Client: Which surface of the bacterial DNA-damage-inducible protein D does this 71-residue minibinder cover?

The target: MKEHNKQLVEAAQQAGVATAIDFAIFQNHGYRGLYGGLDQKAIHQRKGLKKSQKILDHMGSTELAANLFRATQTEEKLKRDGVNSKQQANTTHFDVGRKVRQTIQELGGTMPEELPTPQVNIKQLENSVKITEKK

The starting binder: SNEEVKEFIYQFVLSLLKVKLKLPKELREKVEEGIEDFMKEVIKKGALTKEEAEKIIEEAEKRVEEIRKQQ

The predicted pose of the binder on its target:
């Protein structure tokens, strides 16, 4: 997970997102755009995660793909538009997240906050053995 | 429009194929599954035909291979 974020972090730093607090705010703009207003804390609570668990480690394939796409599109847009203030970087991240969300809706896809959390799937296998995937 | 939908889907697939190359093997498989699930949903909802989806994937794969060679 760290490698895919490295290029976004570098682009955000060039745009003025300098401190850890600045980056947390920057990331929450992306999450609020993609997740219909939910920030990292709200997503974490919705997934039922312990404080030590990170939301990126608890995404299914579809949810992860949407987040990775948001990240790459934000990096490209920050560079393309020459964004050089953290306020503009935050707005850019939100707008990219919102556009990805809107396109998922137009295509009839499931909203990211409604996708299952994989840890729940492991425990669901223990509790719901009758819905067993035979492979 | 149909062309705007195709362009969005192409960029989605292309971006994820590029990111996949930077990931560990187990995460690559997860990203591949995400692409497949997205394309299945797009076909099921009628945004693309199966043939259009296959062509978009092929084009994105060719583009990634070109980028790797220019590396």

Consultant: A mostly helical face. The target's Ala65, Leu68, Phe69 and Leu107 form a hydrophobic patch, bordered by polar side chains and loop backbone, and the binder's first two helices lie against it. All structures and outcomes here are model predictions, so experiments might show something different.

Client: The first round puts tyrosine in place of Phe12, which rests on target Phe69 from the binder's first helix. What does that do to affinity?

Consultant: It raises predicted affinity, and the variant becomes the running best. Tyrosine keeps the contact with target Phe69 and adds Ala65, so it probably covers the patch more fully.

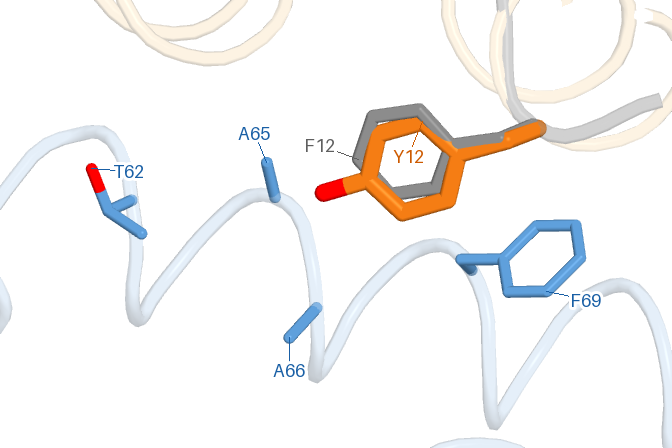
Tyrosine (orange) in place of Phe12 (gray), with target Thr62, Ala65, Ala66 and Phe69 in blue. These views use one predicted model apiece and draw its polar contacts as dashes; the text counts only contacts that most of the models share.

Client: In the binder's second helix, Asp37 only grazes target Ser61 and Thr62. Is asparagine in place of Asp37 an improvement over the running best?

Consultant: Yes, a predicted improvement, and it carries forward. Asparagine hydrogen-bonds to target Ser61, while binder Lys30 and Glu33 give up their bonds to it. A neutral amide may suit this polar edge better than a carboxylate.

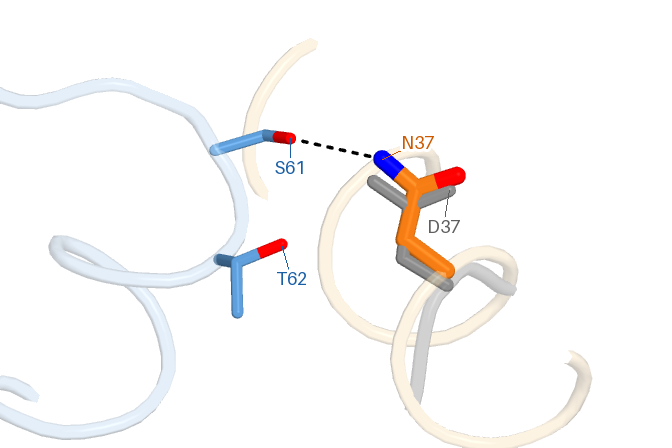
Asparagine in place of Asp37, with target Ser61 and Thr62.

Client: What happens with glutamate in place of Lys45, a second-helix residue lying against target Leu107 and Gly108?

Consultant: Predicted binding deteriorates, so lysine stays. Glutamate touches only Gly108, perhaps because it offers the target's leucine less hydrocarbon, though the charge reversal could also matter.

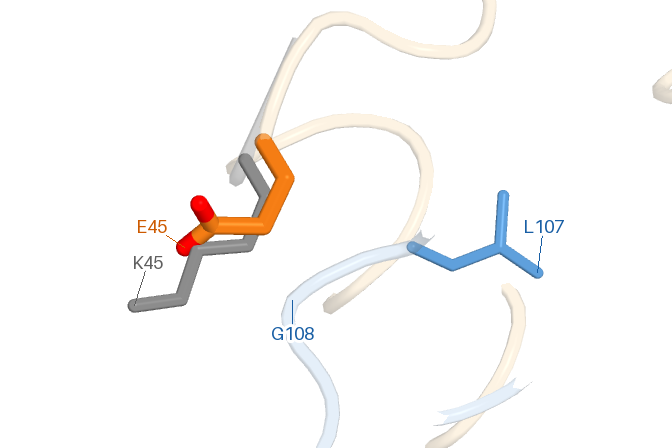
Glutamate in place of Lys45, with target Leu107 and Gly108.

Client: Binder Lys30, in the same helix, hydrogen-bonds to the backbone of target Met59 and contacts Gly60, Ser61 and Leu64. What does methionine in place of Lys30 do?

Consultant: It sharply reduces predicted affinity and is dropped. Methionine touches target Leu64, Ile122 and Leu125, and its backbone bonds to Ser61. Binder Glu33 and Glu41 gain hydrogen bonds, while Asn37 loses its own. The gains apparently cannot replace lysine's fit against the target loop, where methionine has no amine to offer.

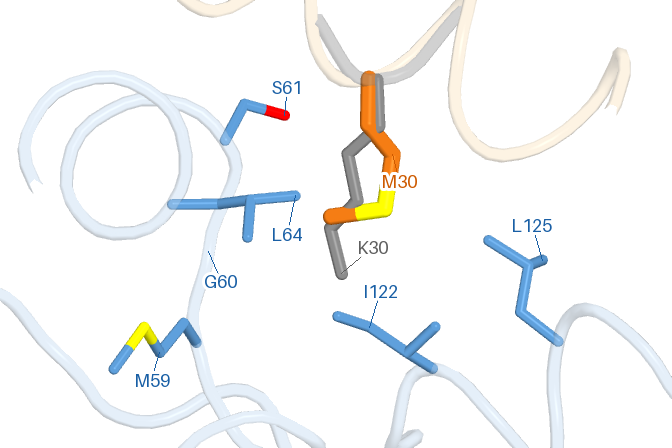
Methionine in place of Lys30, with target Met59, Gly60, Ser61, Leu64, Ile122 and Leu125.

Client: Is tyrosine in place of Asn37, which bonds to target Ser61, an improvement?

Consultant: No, the model makes it a step backward, and asparagine stays. Tyrosine leans on Ser61 without a hydrogen bond, and binder Lys30 and Glu33 regain theirs. The ring is probably too long to position its hydroxyl where the amide sits.

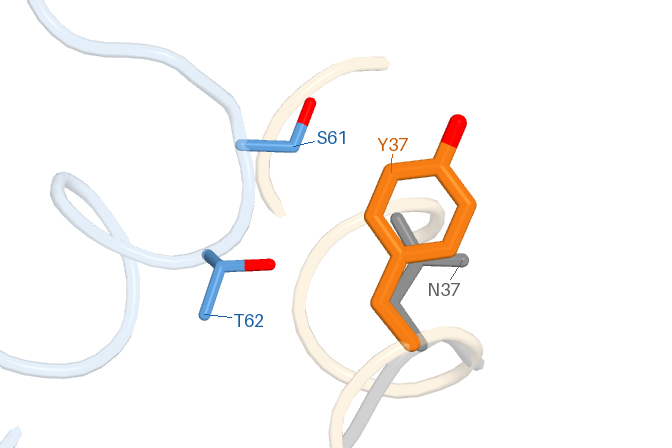
Tyrosine in place of Asn37, with target Ser61 and Thr62.

Client: What happens with serine in place of Lys44, a second-helix residue with no lasting target contact?

Consultant: Binding is predicted to improve, and serine joins the running best. It makes no lasting contact either, though binder Glu41 now settles against target Gly109. The effect may be indirect.

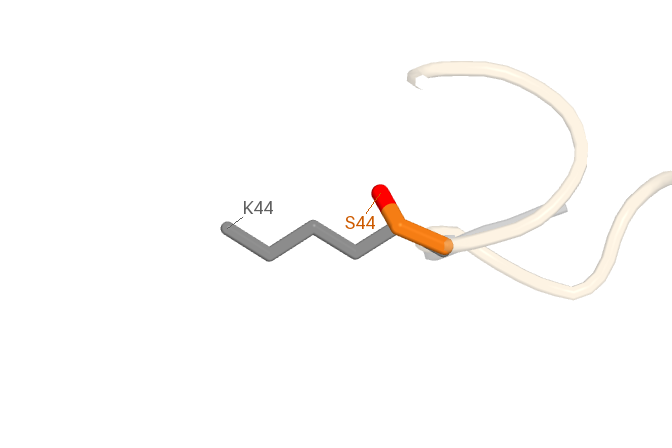
Serine in place of Lys44, with no target residue near enough to draw.

Client: Phe8, in the binder's first helix, sits against target Phe69, Thr103 and Leu107. What does leucine in place of Phe8 do to affinity?

Consultant: It greatly reduces predicted affinity, so phenylalanine stays. The model cannot place this binder reliably, leaving no new contacts to interpret. Possibly it takes a broad, flat ring to span those target residues.

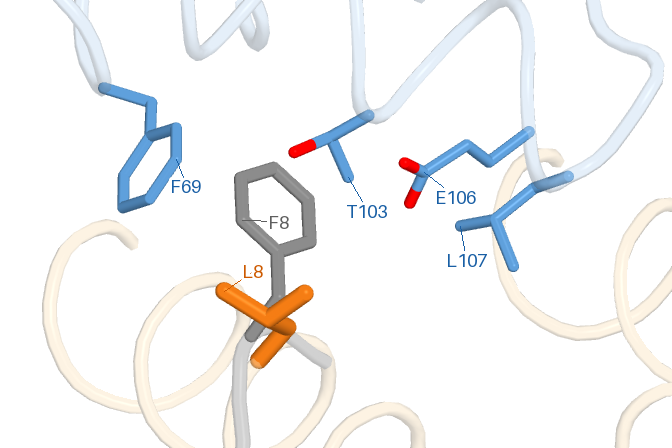
Leucine in place of Phe8, with target Phe69, Thr103, Glu106 and Leu107.

Client: Its neighbor Ile9 contacts target Leu107. Is valine in place of Ile9 an improvement?

Consultant: No, it is predicted to be on par, and isoleucine stays. Valine, one carbon smaller, only brushes Leu107, suggesting that this particular contact contributes little.

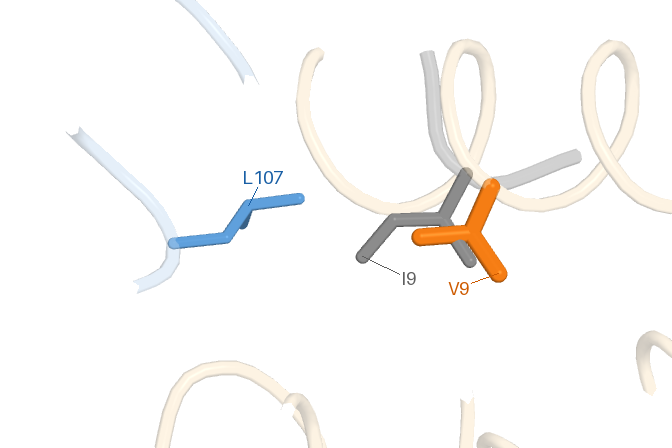
Valine in place of Ile9, with target Leu107.

Client: What happens with methionine in place of Tyr12, whose ring covers target Ala65 and Phe69?

Consultant: Predicted binding deteriorates badly, so tyrosine stays. Methionine retains only Phe69, and binder Lys18 loses its salt bridge to target Glu76. A flexible chain is probably a poor substitute for a rigid aromatic face here.

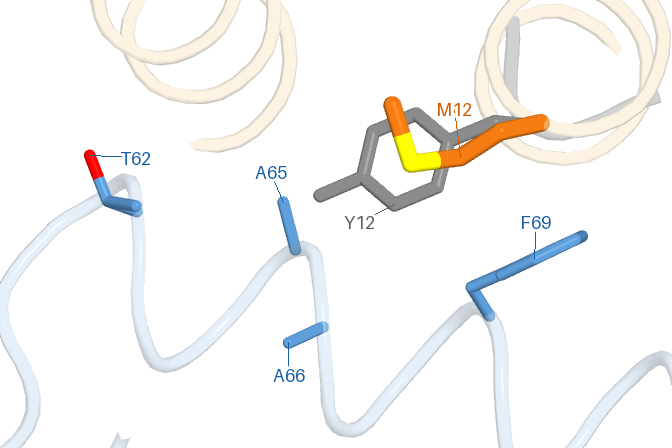
Methionine in place of Tyr12, with target Thr62, Ala65, Ala66 and Phe69.

Client: Glu33, in the binder's second helix, rests against target Ser61. What does arginine in place of Glu33 do?

Consultant: It leaves computed affinity about where it is and is not kept. Arginine also rests on Ser61. Binder Asn37 moves its hydrogen bond to target Thr62, and the backbone of binder Lys30 bonds to Ser61. The position seems to tolerate either charge.

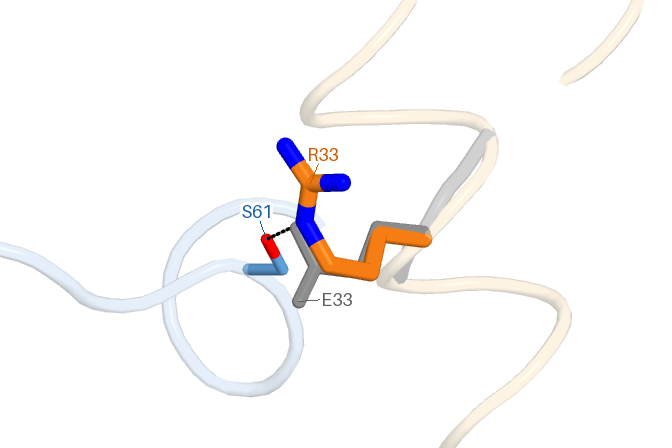
Arginine in place of Glu33, with target Ser61.

Client: Leu23, in the loop between the binder's first two helices, touches target His4. Is glutamate in place of Leu23 an improvement?

Consultant: No, it is a large predicted step backward, and leucine stays. Glutamate contacts target Glu3 and bonds to the His4 backbone. Binder Tyr12 gains target Ala66, but binder Val19 loses target Leu68. Like charges side by side and lost hydrophobic packing may outweigh the new bond.

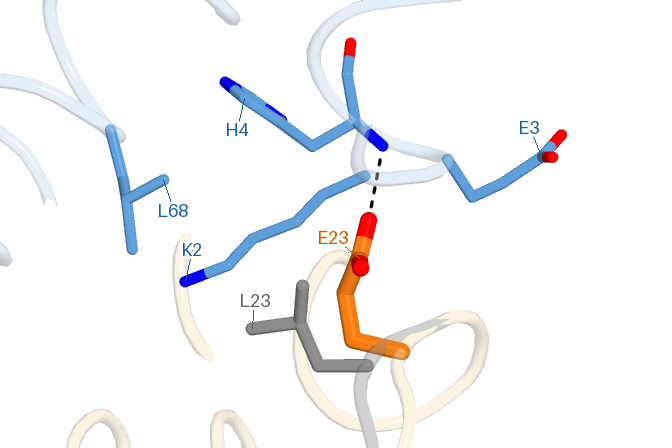
Glutamate in place of Leu23, with target Lys2, Glu3, His4 and Leu68.

Client: What happens with tyrosine in place of Phe8, the ring against target Phe69, Thr103 and Leu107?

Consultant: Modelled binding deteriorates, though less than with leucine, and phenylalanine stays. Tyrosine keeps Phe69 and Thr103 but loses Leu107. Binder Val5 also loses Leu107, and binder Tyr12 loses target Ala65. The ring probably preserves part of the fit while the hydroxyl disturbs it.

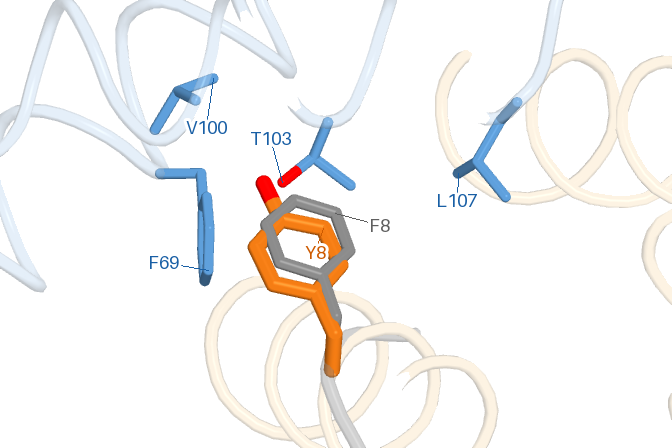
Tyrosine in place of Phe8, with target Phe69, Val100, Thr103 and Leu107.

Client: What does aspartate in place of Asn37, the hydrogen-bond partner of target Ser61, do to affinity?

Consultant: It reduces predicted affinity, so asparagine stays. The restored aspartate again only skims target Ser61 and Thr62, and binder Leu27 loses target Met1. The two side chains are similar in size, which points to the amide's neutrality or its ability to donate a hydrogen bond.

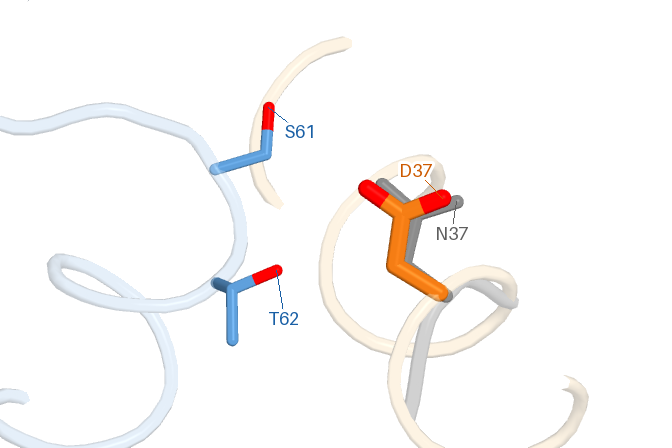
Aspartate in place of Asn37, with target Ser61 and Thr62.

Client: Binder Lys30 bonds to target Met59 and lies along Gly60, Ser61 and Leu64. Is arginine in place of Lys30 an improvement?

Consultant: No, it is a predicted step backward, though milder than methionine, and lysine stays. Arginine keeps the Met59 bond and Leu64 contact, and its backbone bonds to Ser61. As with methionine, the Gly60 contact goes, and binder Glu33 bonds to Ser61 instead of Asn37. A positive hydrogen-bond donor seems to help, with the slimmer lysine fitting better.

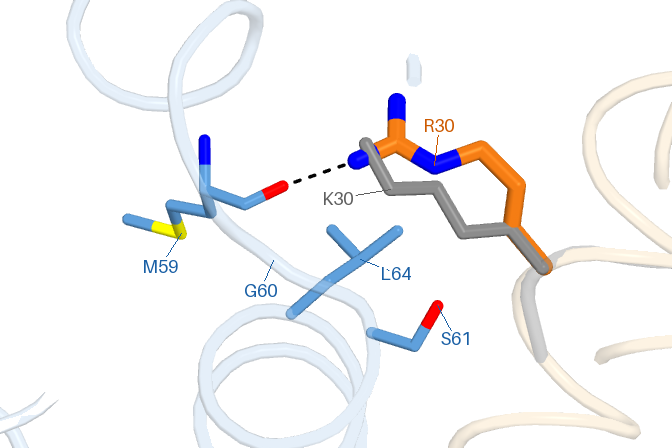
Arginine in place of Lys30, with target Met59, Gly60, Ser61 and Leu64.

Client: What happens with alanine in place of Val13, a first-helix residue without a persistent target contact?

Consultant: Predicted binding improves, and the mutation carries forward. Alanine also stays off the target. Binder Phe38 gains target Ile104, while binder Ile9, Tyr12 and Lys18 lose target Leu107, Ala65 and Glu76, respectively. The smaller residue may let the helices resettle, but the contacts don't explain the gain.

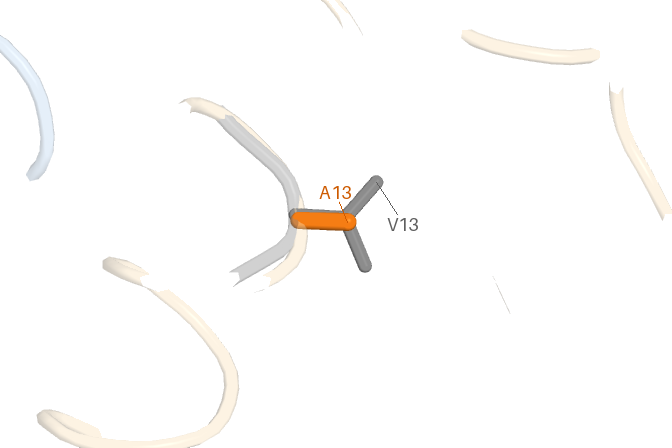
Alanine in place of Val13, with no target residue near enough to draw.

Client: Glu54, in the binder's third helix, has no regular contact with the target. What does lysine in place of Glu54 do?

Consultant: It leaves predicted affinity essentially alone, and glutamate stays. Lysine doesn't engage the target either, which probably explains why the charge matters little.

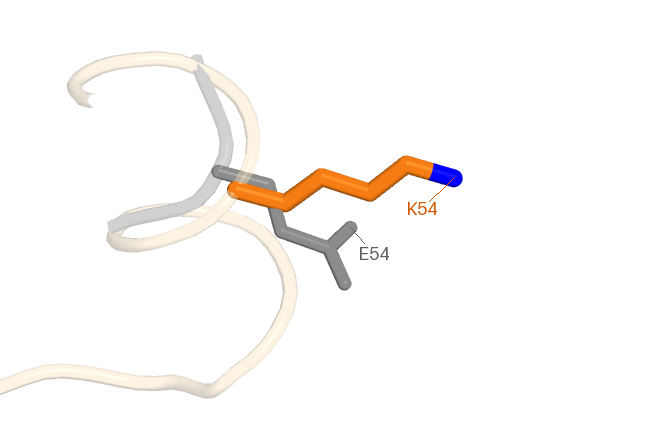
Lysine in place of Glu54, with no target residue near enough to draw.

Client: Is leucine in place of Val42, which meets target Leu107 from the second helix, an improvement over the running best?

Consultant: Yes, a predicted improvement, and it is kept. Leucine also meets Leu107, while binder Phe38 leaves it. Binder Leu27 shifts from target Met1 to His4, and binder Lys22 loses its hydrogen bond to target Gln7. The longer side chain may fill the space beside Leu107 better.

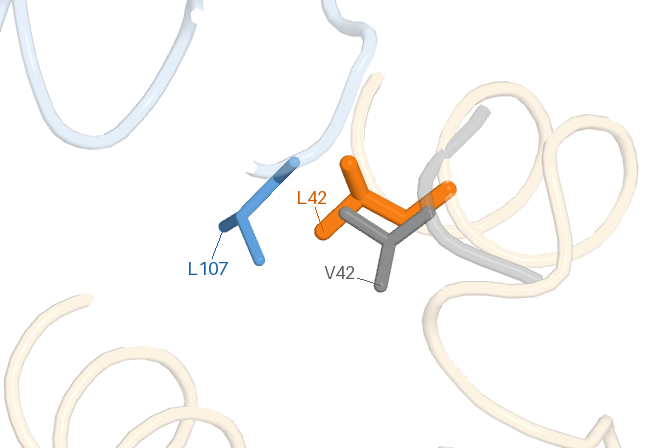
Leucine in place of Val42, with target Leu107.

Client: Which design is best overall?

Consultant: The one combining Tyr12, Ala13, Asn37, Leu42 and Ser44. It is predicted to bind far better than the start, with a confidently modelled interface.

Its sequence: SNEEVKEFIYQYALSLLKVKLKLPKELREKVEEGIENFMKELISKGALTKEEAEKIIEEAEKRVEEIRKQQ

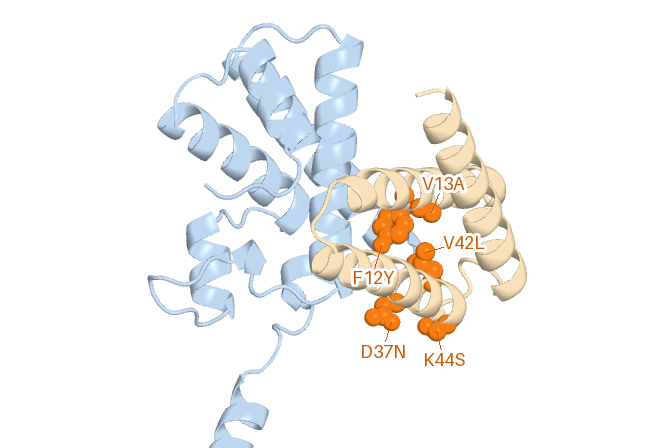
The final complex, with the target pale blue, the binder pale orange and the side chains that differ from the start as orange spheres.

Client: What does this target want from a binder?

Consultant: The predictions favor aromatic rings against target Phe69: phenylalanine at binder position 8 and tyrosine at 12. They also favor leucine at 42 against target Leu107 and leucine at 23 against target His4. At the polar edge, they prefer lysine at 30 for the target's Met59 backbone and asparagine at 37 for its Ser61. Binder Ser15, Leu16 and Glu41 also form part of the interface, though no round tests them. Away from direct contact, alanine at 13 and serine at 44 are favored for unclear reasons.

The predictions argue against trading the rings for leucine at 8 or methionine at 12, adding a hydroxyl at 8, or placing acidic residues at 23, 37 or 45. They also disfavor a bulky ring at 37 and either methionine or arginine at 30.